The target is a bacterial addiction module antidote protein of the HigA family, the antitoxin half of a toxin–antitoxin pair. The site spans its N-terminal loop, the helical stretch that follows, and a patch later in the chain.

Target sequence: MNMHNPPHPGEFIESIYMEPHGISCRTLATHLGVAASTLNRVVKGKSAVTPEMALRLSKVLGRSPESWLSMQDNYELWQAKQKINLDNVQPIDLHAA

Starting design, an 81-residue minibinder: MTLQTLKNLYSAVLFYEKMISGVILADERRVVEAKKRTIEAMIRRIEREGPTEASLEALDKHIVGLLIFLMHVRKAAKAAQ

Predicted starting complex, target first:
Amino acid sequence: MNMHNPPHPGEFIESIYMEPHGISCRTLATHLGVAASTLNRVVKGKSAVTPEMALRLSKVLGRSPESWLSMQDNYELWQAKQKINLDNVQPIDLHAA
Amino acid sequence: MTLQTLKNLYSAVLFYEKMISGVILADERRVVEAKKRTIEAMIRRIEREGPTEASLEALDKHIVGLLIFLMHVRKAAKAAQ
């Protein structure tokens, strides 16, 4: 089930793990072993959660790496759906013999 | 992913709900409480029957769905100011 207008993973990180607990981007980046600028781009929605970042997030914050990647995919799929026109795209008949 | 990891996530989402409670409207509150009942029923079912990959995935999606709803509520409240 795809959700309506799902957030970028960065907004999820900020809303759940940073803002409520007063955890700064610098502090979280230190735990993740990445530069603060790298994490800030993810938090601001300017960079995607990569597989490497998903592994780091899983270790530091929990949830599976697959869950982190799925959140990124859902966001991107929703964004693409708002832009794309599929009216002229047709299924292929794979049973034509 | 384990049931305990998902219970920890749910606790974090409930903390977020508490943080924004002042901007949740009455009709939105009813939706939030219904989603919470669903999640809690799923947790109880997993505790009774044991976890499966499918049941844990479904629980994760429901918990994230509640958070997304709460984030939408907060954004709508900010836009109305």
């Amino acid at each position: 089930m795809n959700m309506h207008n799902p957030p970028h993973p960065g907004e999820f990180i900020e809303s759940i793990y940073m803002e409520p607990h007063g955890i700064s981007c610098r502090t979280l980046a230190t735990h993740l072993g990445v530069a603060a600028s790298t994490l800030n781009r993810v938090v601001k929605g300017k960079s995607a959660v990569t597989p490497e970042m998903a592994l780091r997030l899983s270790k530091v914050l929990g949830r599976s790496p697959e869950s982190w990647l799925s959140m990124q995919d859902n966001y991107e799929l929703w964004q693409a759906k708002q832009k794309i026109n599929l009216d002229n795209v047709q299924p292929i008949d794979l049973h034509a013999a | 992913m384990t049931l305990q990891t998902l219970k920890n996530l749910y606790s974090a989402v409930l903390f977020y709900e508490k943080m924004i409670s002042g901007v949740i409207l009455a009709d939105e509150r009813r939706v939030v409480e219904a989603k919470k009942r669903t999640i809690e029923a799923m947790i109880r079912r997993i505790e009774r029957e044991g976890p499966t990959e499918a049941s844990l995935e479904a629980l994760d999606k429901h918990i994230v769905g509640l958070l997304i709803f709460l984030m939408h509520v907060r954004k709508a409240a900010k836009a109305a100011q």

The binder faces the site with helices 1 and 3. The target offers nonpolar side chains such as M3, P7, F12, I16 and P20, bordered by the charged E11, E19 and R63. All replacements are in the binder, and target residues are labelled as such. Every structure here is computed rather than measured, as is every verdict on whether binding rises, falls or holds.

## Design 1

Predicted affinity for the target after L9→F/I68→L is reduced relative to the starting design. L9 on helix 1 originally meets target F12 and R63, while I68 on helix 3 rests against target M3, P6 and P7. The variant cannot be placed reliably, so contacts do not explain the decline. The starting design remains the running best.

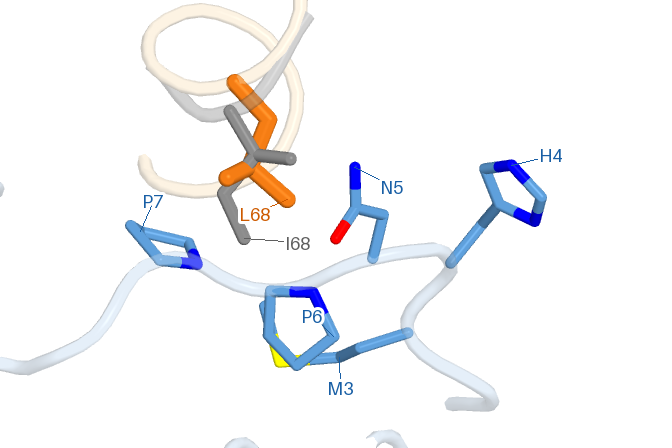
I68→L beside target M3, P6 and P7, with the old side chain gray, the new one orange and target residues blue. Dashes in these pictures mark polar contacts in a single prediction; a bond that most other predictions lack is treated as absent in the text.

## Design 2

Once A12→N/M19→F is introduced, the design becomes a tighter binder in the prediction. On helix 1, N12 leans on target I16, which alanine only grazed, and F19 extends the methionine's contact with target E19 to P20. V13 also reaches target I16, and binder M71 reaches target S15. Fuller coverage may explain the gain, though neither replacement is isolated. This becomes the running best.

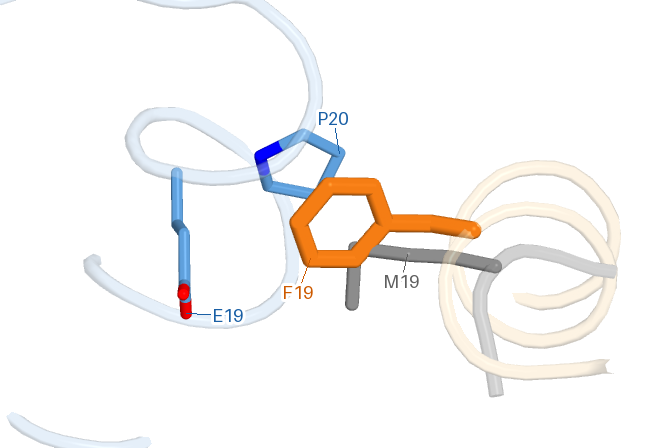
M19→F next to target E19 and P20.

## Design 3

As a variant of the running best, L9→R/I68→Y is predicted to be a much weaker binder. No dependable bound structure emerges. R9 would bring a positive charge near target R63, and Y68 a bulky ring against target M3 and P7, so repulsion or crowding is plausible. Neither is kept.

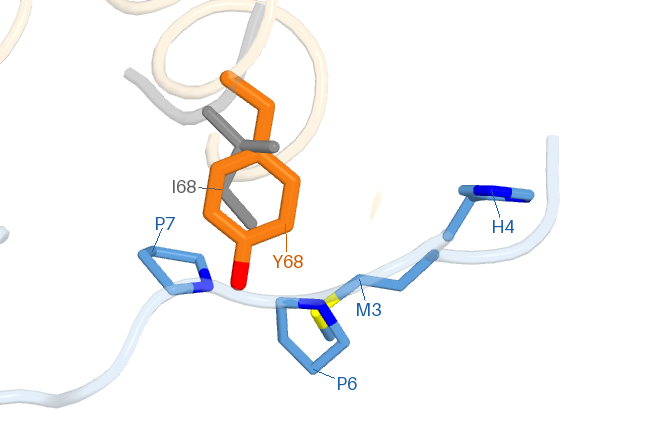
I68→Y near target M3, P6 and P7.

## Design 4

The binder with N12→D/F15→L is expected to bind less avidly than the running best. D12 still touches target I16, and L15, on helix 1, still touches target P20 and H21. However, V13 loses target I16 and binder M71 loses target S15. A charge against a nonpolar surface, or the missing ring, may be the cost. The pair is dropped.

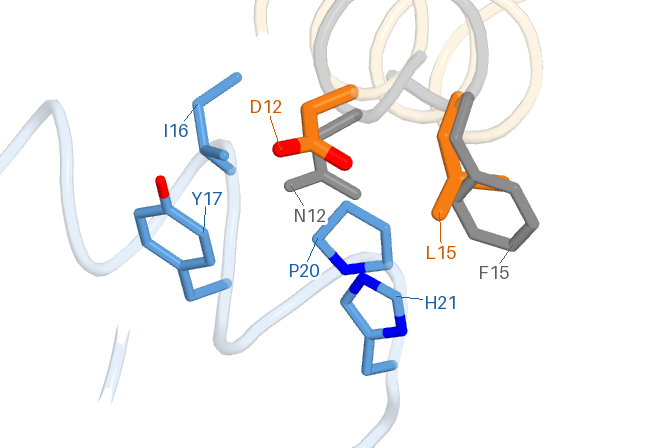
N12→D/F15→L with target I16, Y17, P20 and H21.

## Design 5

For N12→V/R74→M, the prediction is a decline from the running best. V12 adds target Y17 to its contact with I16, and Y16 gains target I16. On helix 3, R74 loses its salt bridge to target E19, and methionine finds no lasting partner. The lost charge pair may outweigh the added contacts. The running best stands.

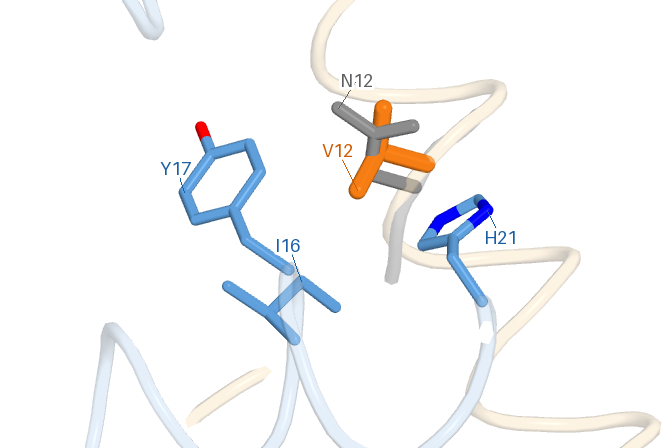
N12→V among target I16, Y17 and H21.

## Design 6

Predicted affinity after F15→R/M71→F is reduced. R15 stays against target P20 and H21, adding hydrogen bonds to the P20 backbone and to H21, which N12 now also bonds. F71 on helix 3 keeps the methionine's partners, target P7, E11 and S15. The contacts do not account for the decline, although partly burying a charge can cost more than hydrogen bonds repay. Both are discarded.

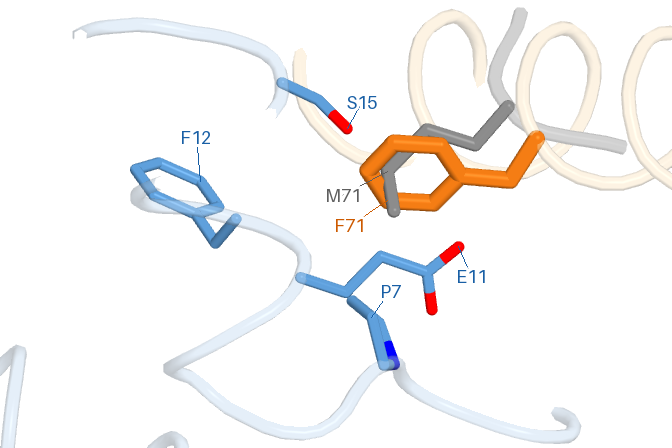
M71→F against target P7, E11, F12 and S15.

## Design 7

With F15→M/Y16→W introduced, the modelled binder becomes weaker. M15 retains target P20 and H21. On helix 1, W16 keeps the tyrosine's contact with target S15, reaches P20, and hydrogen-bonds to E19 and the S15 backbone. Meanwhile F19 loses target P20, and binder M71 trades target S15 for F12, suggesting that the larger ring displaces its neighbours. Neither is carried forward.

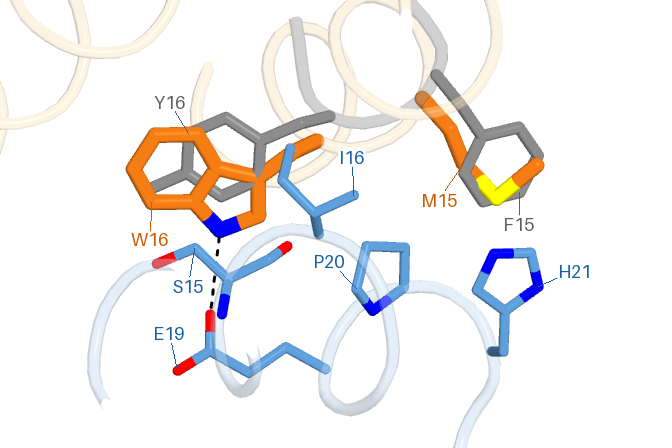
F15→M/Y16→W along target S15, I16, E19, P20 and H21.

## Design 8

As a variant of the running best, I68→S/M71→I is predicted to be about equally effective. S68 exchanges nonpolar contact with target M3 and P7 for a hydrogen bond to the backbone of target N5. I71 holds target E11 and S15 but lets go of P7. The new bond may offset the lost packing. The running best is unchanged.

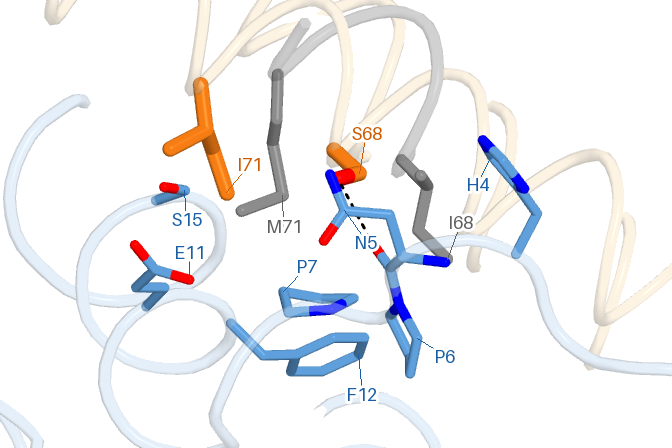
I68→S/M71→I near target N5, P7, E11 and S15.

## Design 9

The binder with M71→N/K75→E is expected to bind far less avidly than the running best. Its position on the target is uncertain. Binder M71 previously lay across target P7, E11 and S15, and K75 on helix 3 formed a salt bridge with target E11. Glutamate would probably repel that partner, while asparagine offers less nonpolar surface. The pair is dropped.

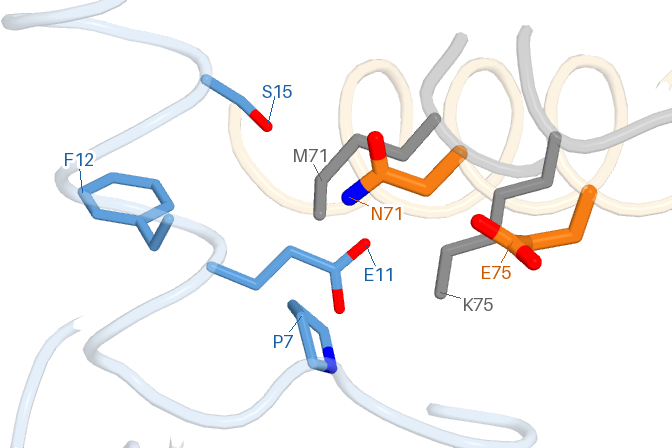
M71→N/K75→E beside target P7, E11, F12 and S15.

## Design 10

For L9→F/L67→G, the prediction is a large improvement over the running best. F9 keeps the leucine's partners, target F12 and R63. On helix 3, G67 only skims target F12 and I16, where leucine sat firmly. N12 shifts from target I16 to Y17, V13 loses target I16 as Y16 gains it, and D60 swaps its salt bridge with target R63 for a hydrogen bond to target S67.

F9 also appears in the weaker design 1, so its value may depend on its surroundings. Removing bulk at 67 could let the helices settle differently around the ring. This becomes the running best.

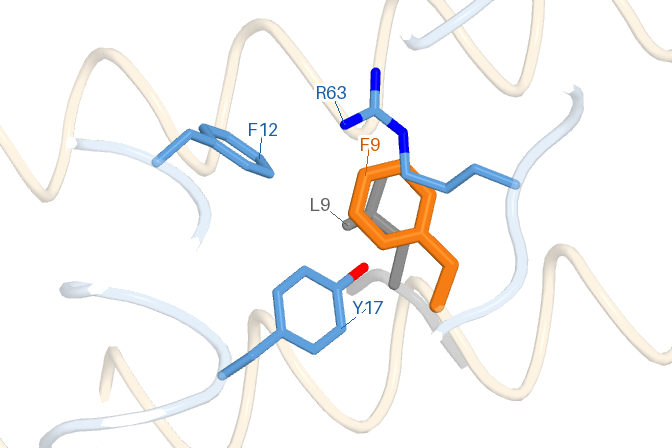
L9→F with target F12, Y17 and R63.

## Design 11

Predicted affinity after F19→K/V64→A is essentially unchanged. K19 keeps target P20 but loses E19. On helix 3, A64 gives up the valine's contact with target M71 and just brushes target F12 and R63. D60 regains its salt bridge to target R63, and binder M71 reaches target I16, possibly balancing the losses. The running best stays.

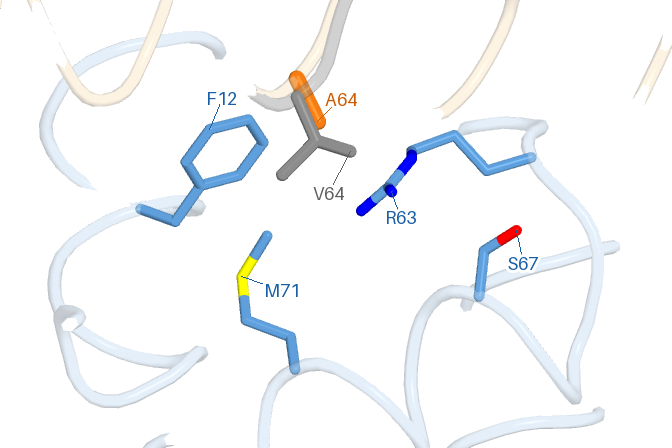
V64→A near target F12, R63, S67 and M71.

## Design 12

Once D60→Q/M71→A is introduced, the binder is predicted to be much weaker. No reliable complex results. D60 on helix 3 had hydrogen-bonded to target S67, and binder M71 had spanned target P7, E11, F12 and S15. Alanine is probably too short to cover that surface, and glutamine removes a negative charge near target R63. Neither is kept.

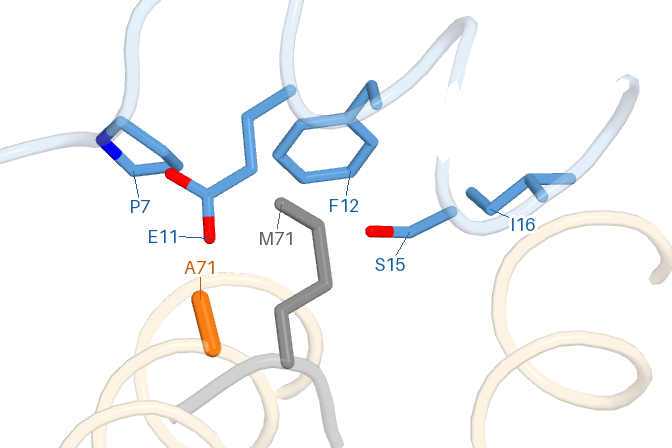
M71→A facing target P7, E11, F12, S15 and I16.

## Design 13

As a variant of the running best, F15→M/F19→M is about equally effective in the prediction. M15 preserves contact with target P20 and H21, and M19 with target E19 and P20. N12 gains a hydrogen bond to target H21, and D60 a salt bridge to target R63. Flexible nonpolar chains seem able to replace the rings here, but without a gain the phenylalanines stay.

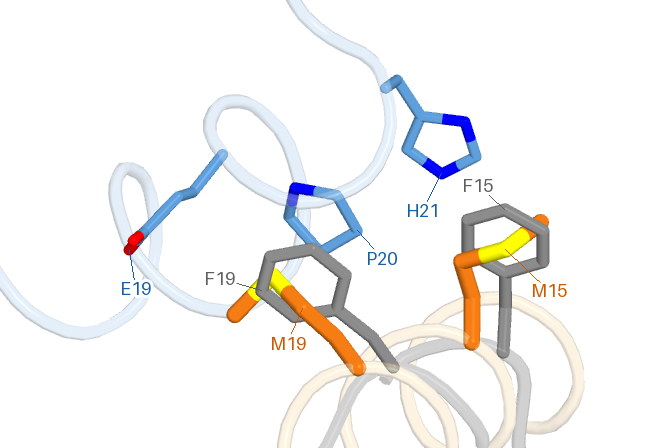
F15→M/F19→M over target E19, P20 and H21.

## Design 14

The binder with Y16→T/K75→H is expected to bind far less avidly than the running best. T16 leaves target S15, touches I16 and P20, and hydrogen-bonds to the backbone of target I16. H75, shorter than lysine and mostly uncharged, loses the salt bridge to target E11 and forms nothing stable instead. As in design 9, that bridge may matter, although the lost tyrosine could also contribute. Both are discarded.

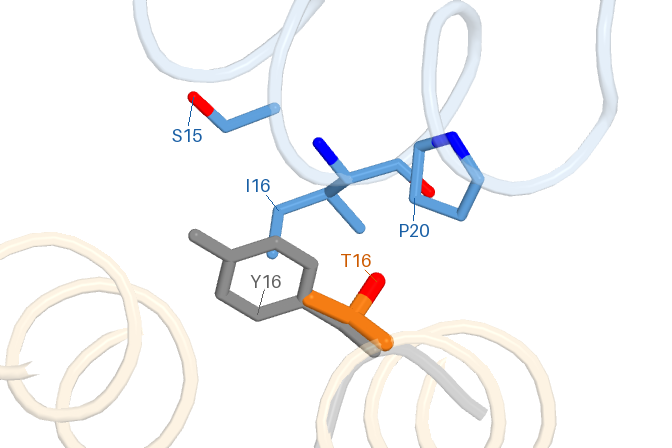
Y16→T beside target S15, I16 and P20.

## Design 15

For N12→I/G67→F, the prediction is a steep decline from the running best. I12 touches target I16 as well as Y17, and F67 presses on target F12, S15 and I16, where glycine made little contact. I68 and binder M71 both lose target F12, and D60 switches from target S67 back to R63. The ring may act as a wedge, consistent with the gain when leucine was removed here. The pair is dropped.

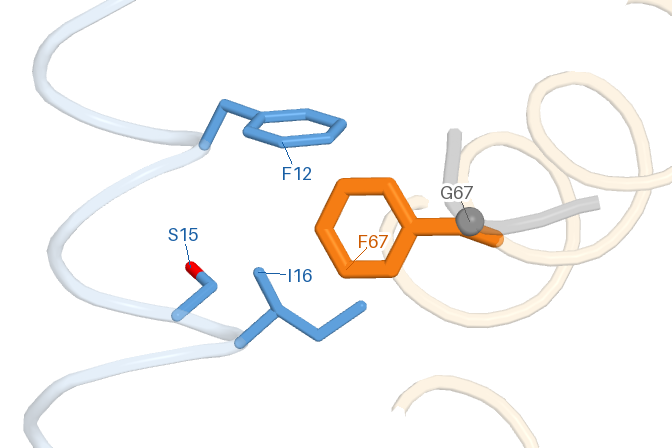
G67→F against target F12, S15 and I16.

## Design 16

Predicted affinity after F9→H/D60→K is sharply reduced. The variant has no trustworthy placement. Histidine would put a more polar ring where F9 met target F12 and R63. Lysine replaces the aspartate that bonded to target S67 and may repel target R63. The running best stands.

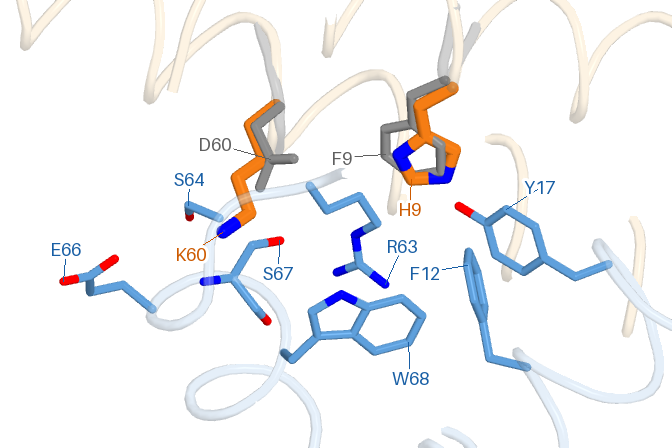
F9→H/D60→K laid onto the earlier design's pose, near target F12, Y17, R63 and S67.

## Design 17

With N12→L/V64→A introduced, the modelled binder becomes tighter. L12 meets target Y17 as asparagine did, but with a nonpolar surface. A64 again leaves target M71 and only grazes target F12 and R63, while D60 recovers its salt bridge to target R63. V64→A brought no net gain in design 11, which hints at a contribution from leucine without isolating it. This becomes the running best.

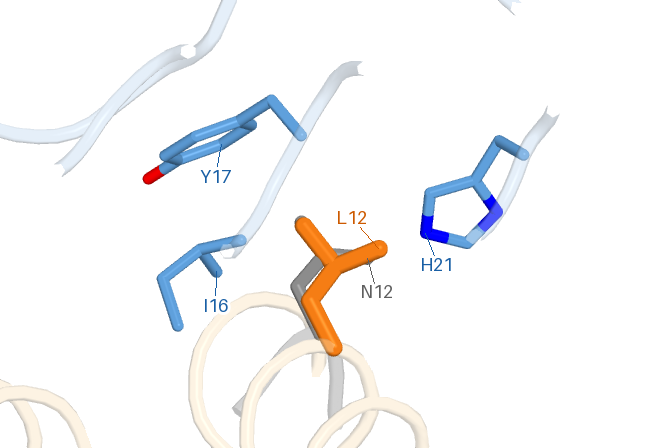
N12→L among target I16, Y17 and H21.

## Design 18

As a variant of the running best, Y16→R/H62→F is predicted to be a weaker binder. R16 keeps target S15 and I16, adding hydrogen bonds to S15 and a salt bridge to target E19. On helix 3, F62 loses the histidine's contact with target M1. That loss or the missing tyrosine ring may outweigh the new polar bonds. Neither is carried forward.

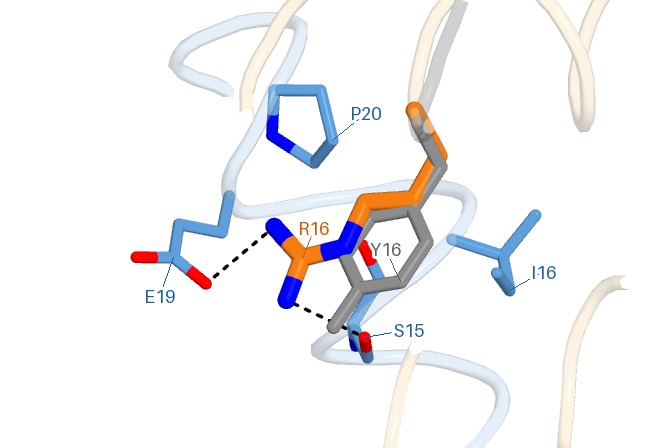
Y16→R with target S15, I16, E19 and P20.

## Design 19

The binder with F9→Y/F15→M is expected to bind less avidly than the running best. Y9 retains target F12, Y17 and R63 and adds a hydrogen bond to R63. M15 holds target H21 but loses P20, which it kept in design 13. That gap, or the cost of burying a hydroxyl, could explain the decline. The pair is dropped.

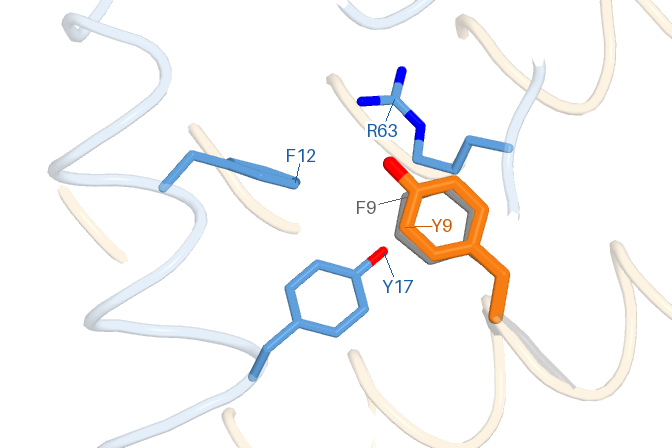
F9→Y beside target F12, Y17 and R63.

## The final design and what the target favors

Design 17 is the best overall. It differs from the start by L9→F/A12→L/M19→F/V64→A/L67→G and is predicted to bind far more strongly, with a confidently modelled interface.

Final sequence: MTLQTLKNFYSLVLFYEKFISGVILADERRVVEAKKRTIEAMIRRIEREGPTEASLEALDKHIAGLGIFLMHVRKAAKAAQ

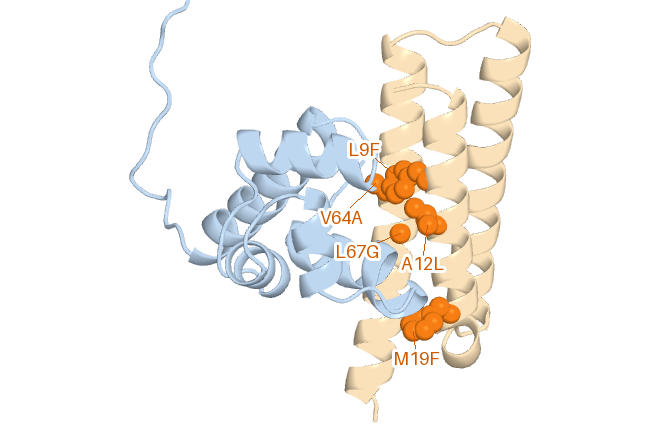
The final complex, with the target pale blue, the binder pale orange and side chains that differ from the start as orange spheres.

Because replacements come in pairs, preferences at single positions are inferences. On helix 1, the predictions favor a largely nonpolar face: F9 against target F12, Y17 and R63, L12 against target Y17, and Y16 over target S15 and I16. F15 and F19 cover the region around target P20, where methionines are tolerated together and lysine can be tolerated at 19.

On helix 3, they favor little bulk at 67, alanine or valine at 64, and a medium-sized nonpolar chain at 71 across target P7, E11, F12 and S15. I68 covers target M3, P7 and F12, though a backbone-bonding serine may substitute, and H62 meets target M1. Complementary charges complete the interface, with D60 facing target R63, R74 facing target E19, and K75 facing target E11.

The predictions argue against removing or reversing those charges, placing a large ring at 67, shrinking 71 to alanine or asparagine, and making 9 more polar. Extra hydrogen bonds at 9, 15 or 16 are no reason in themselves to give up the rings already there.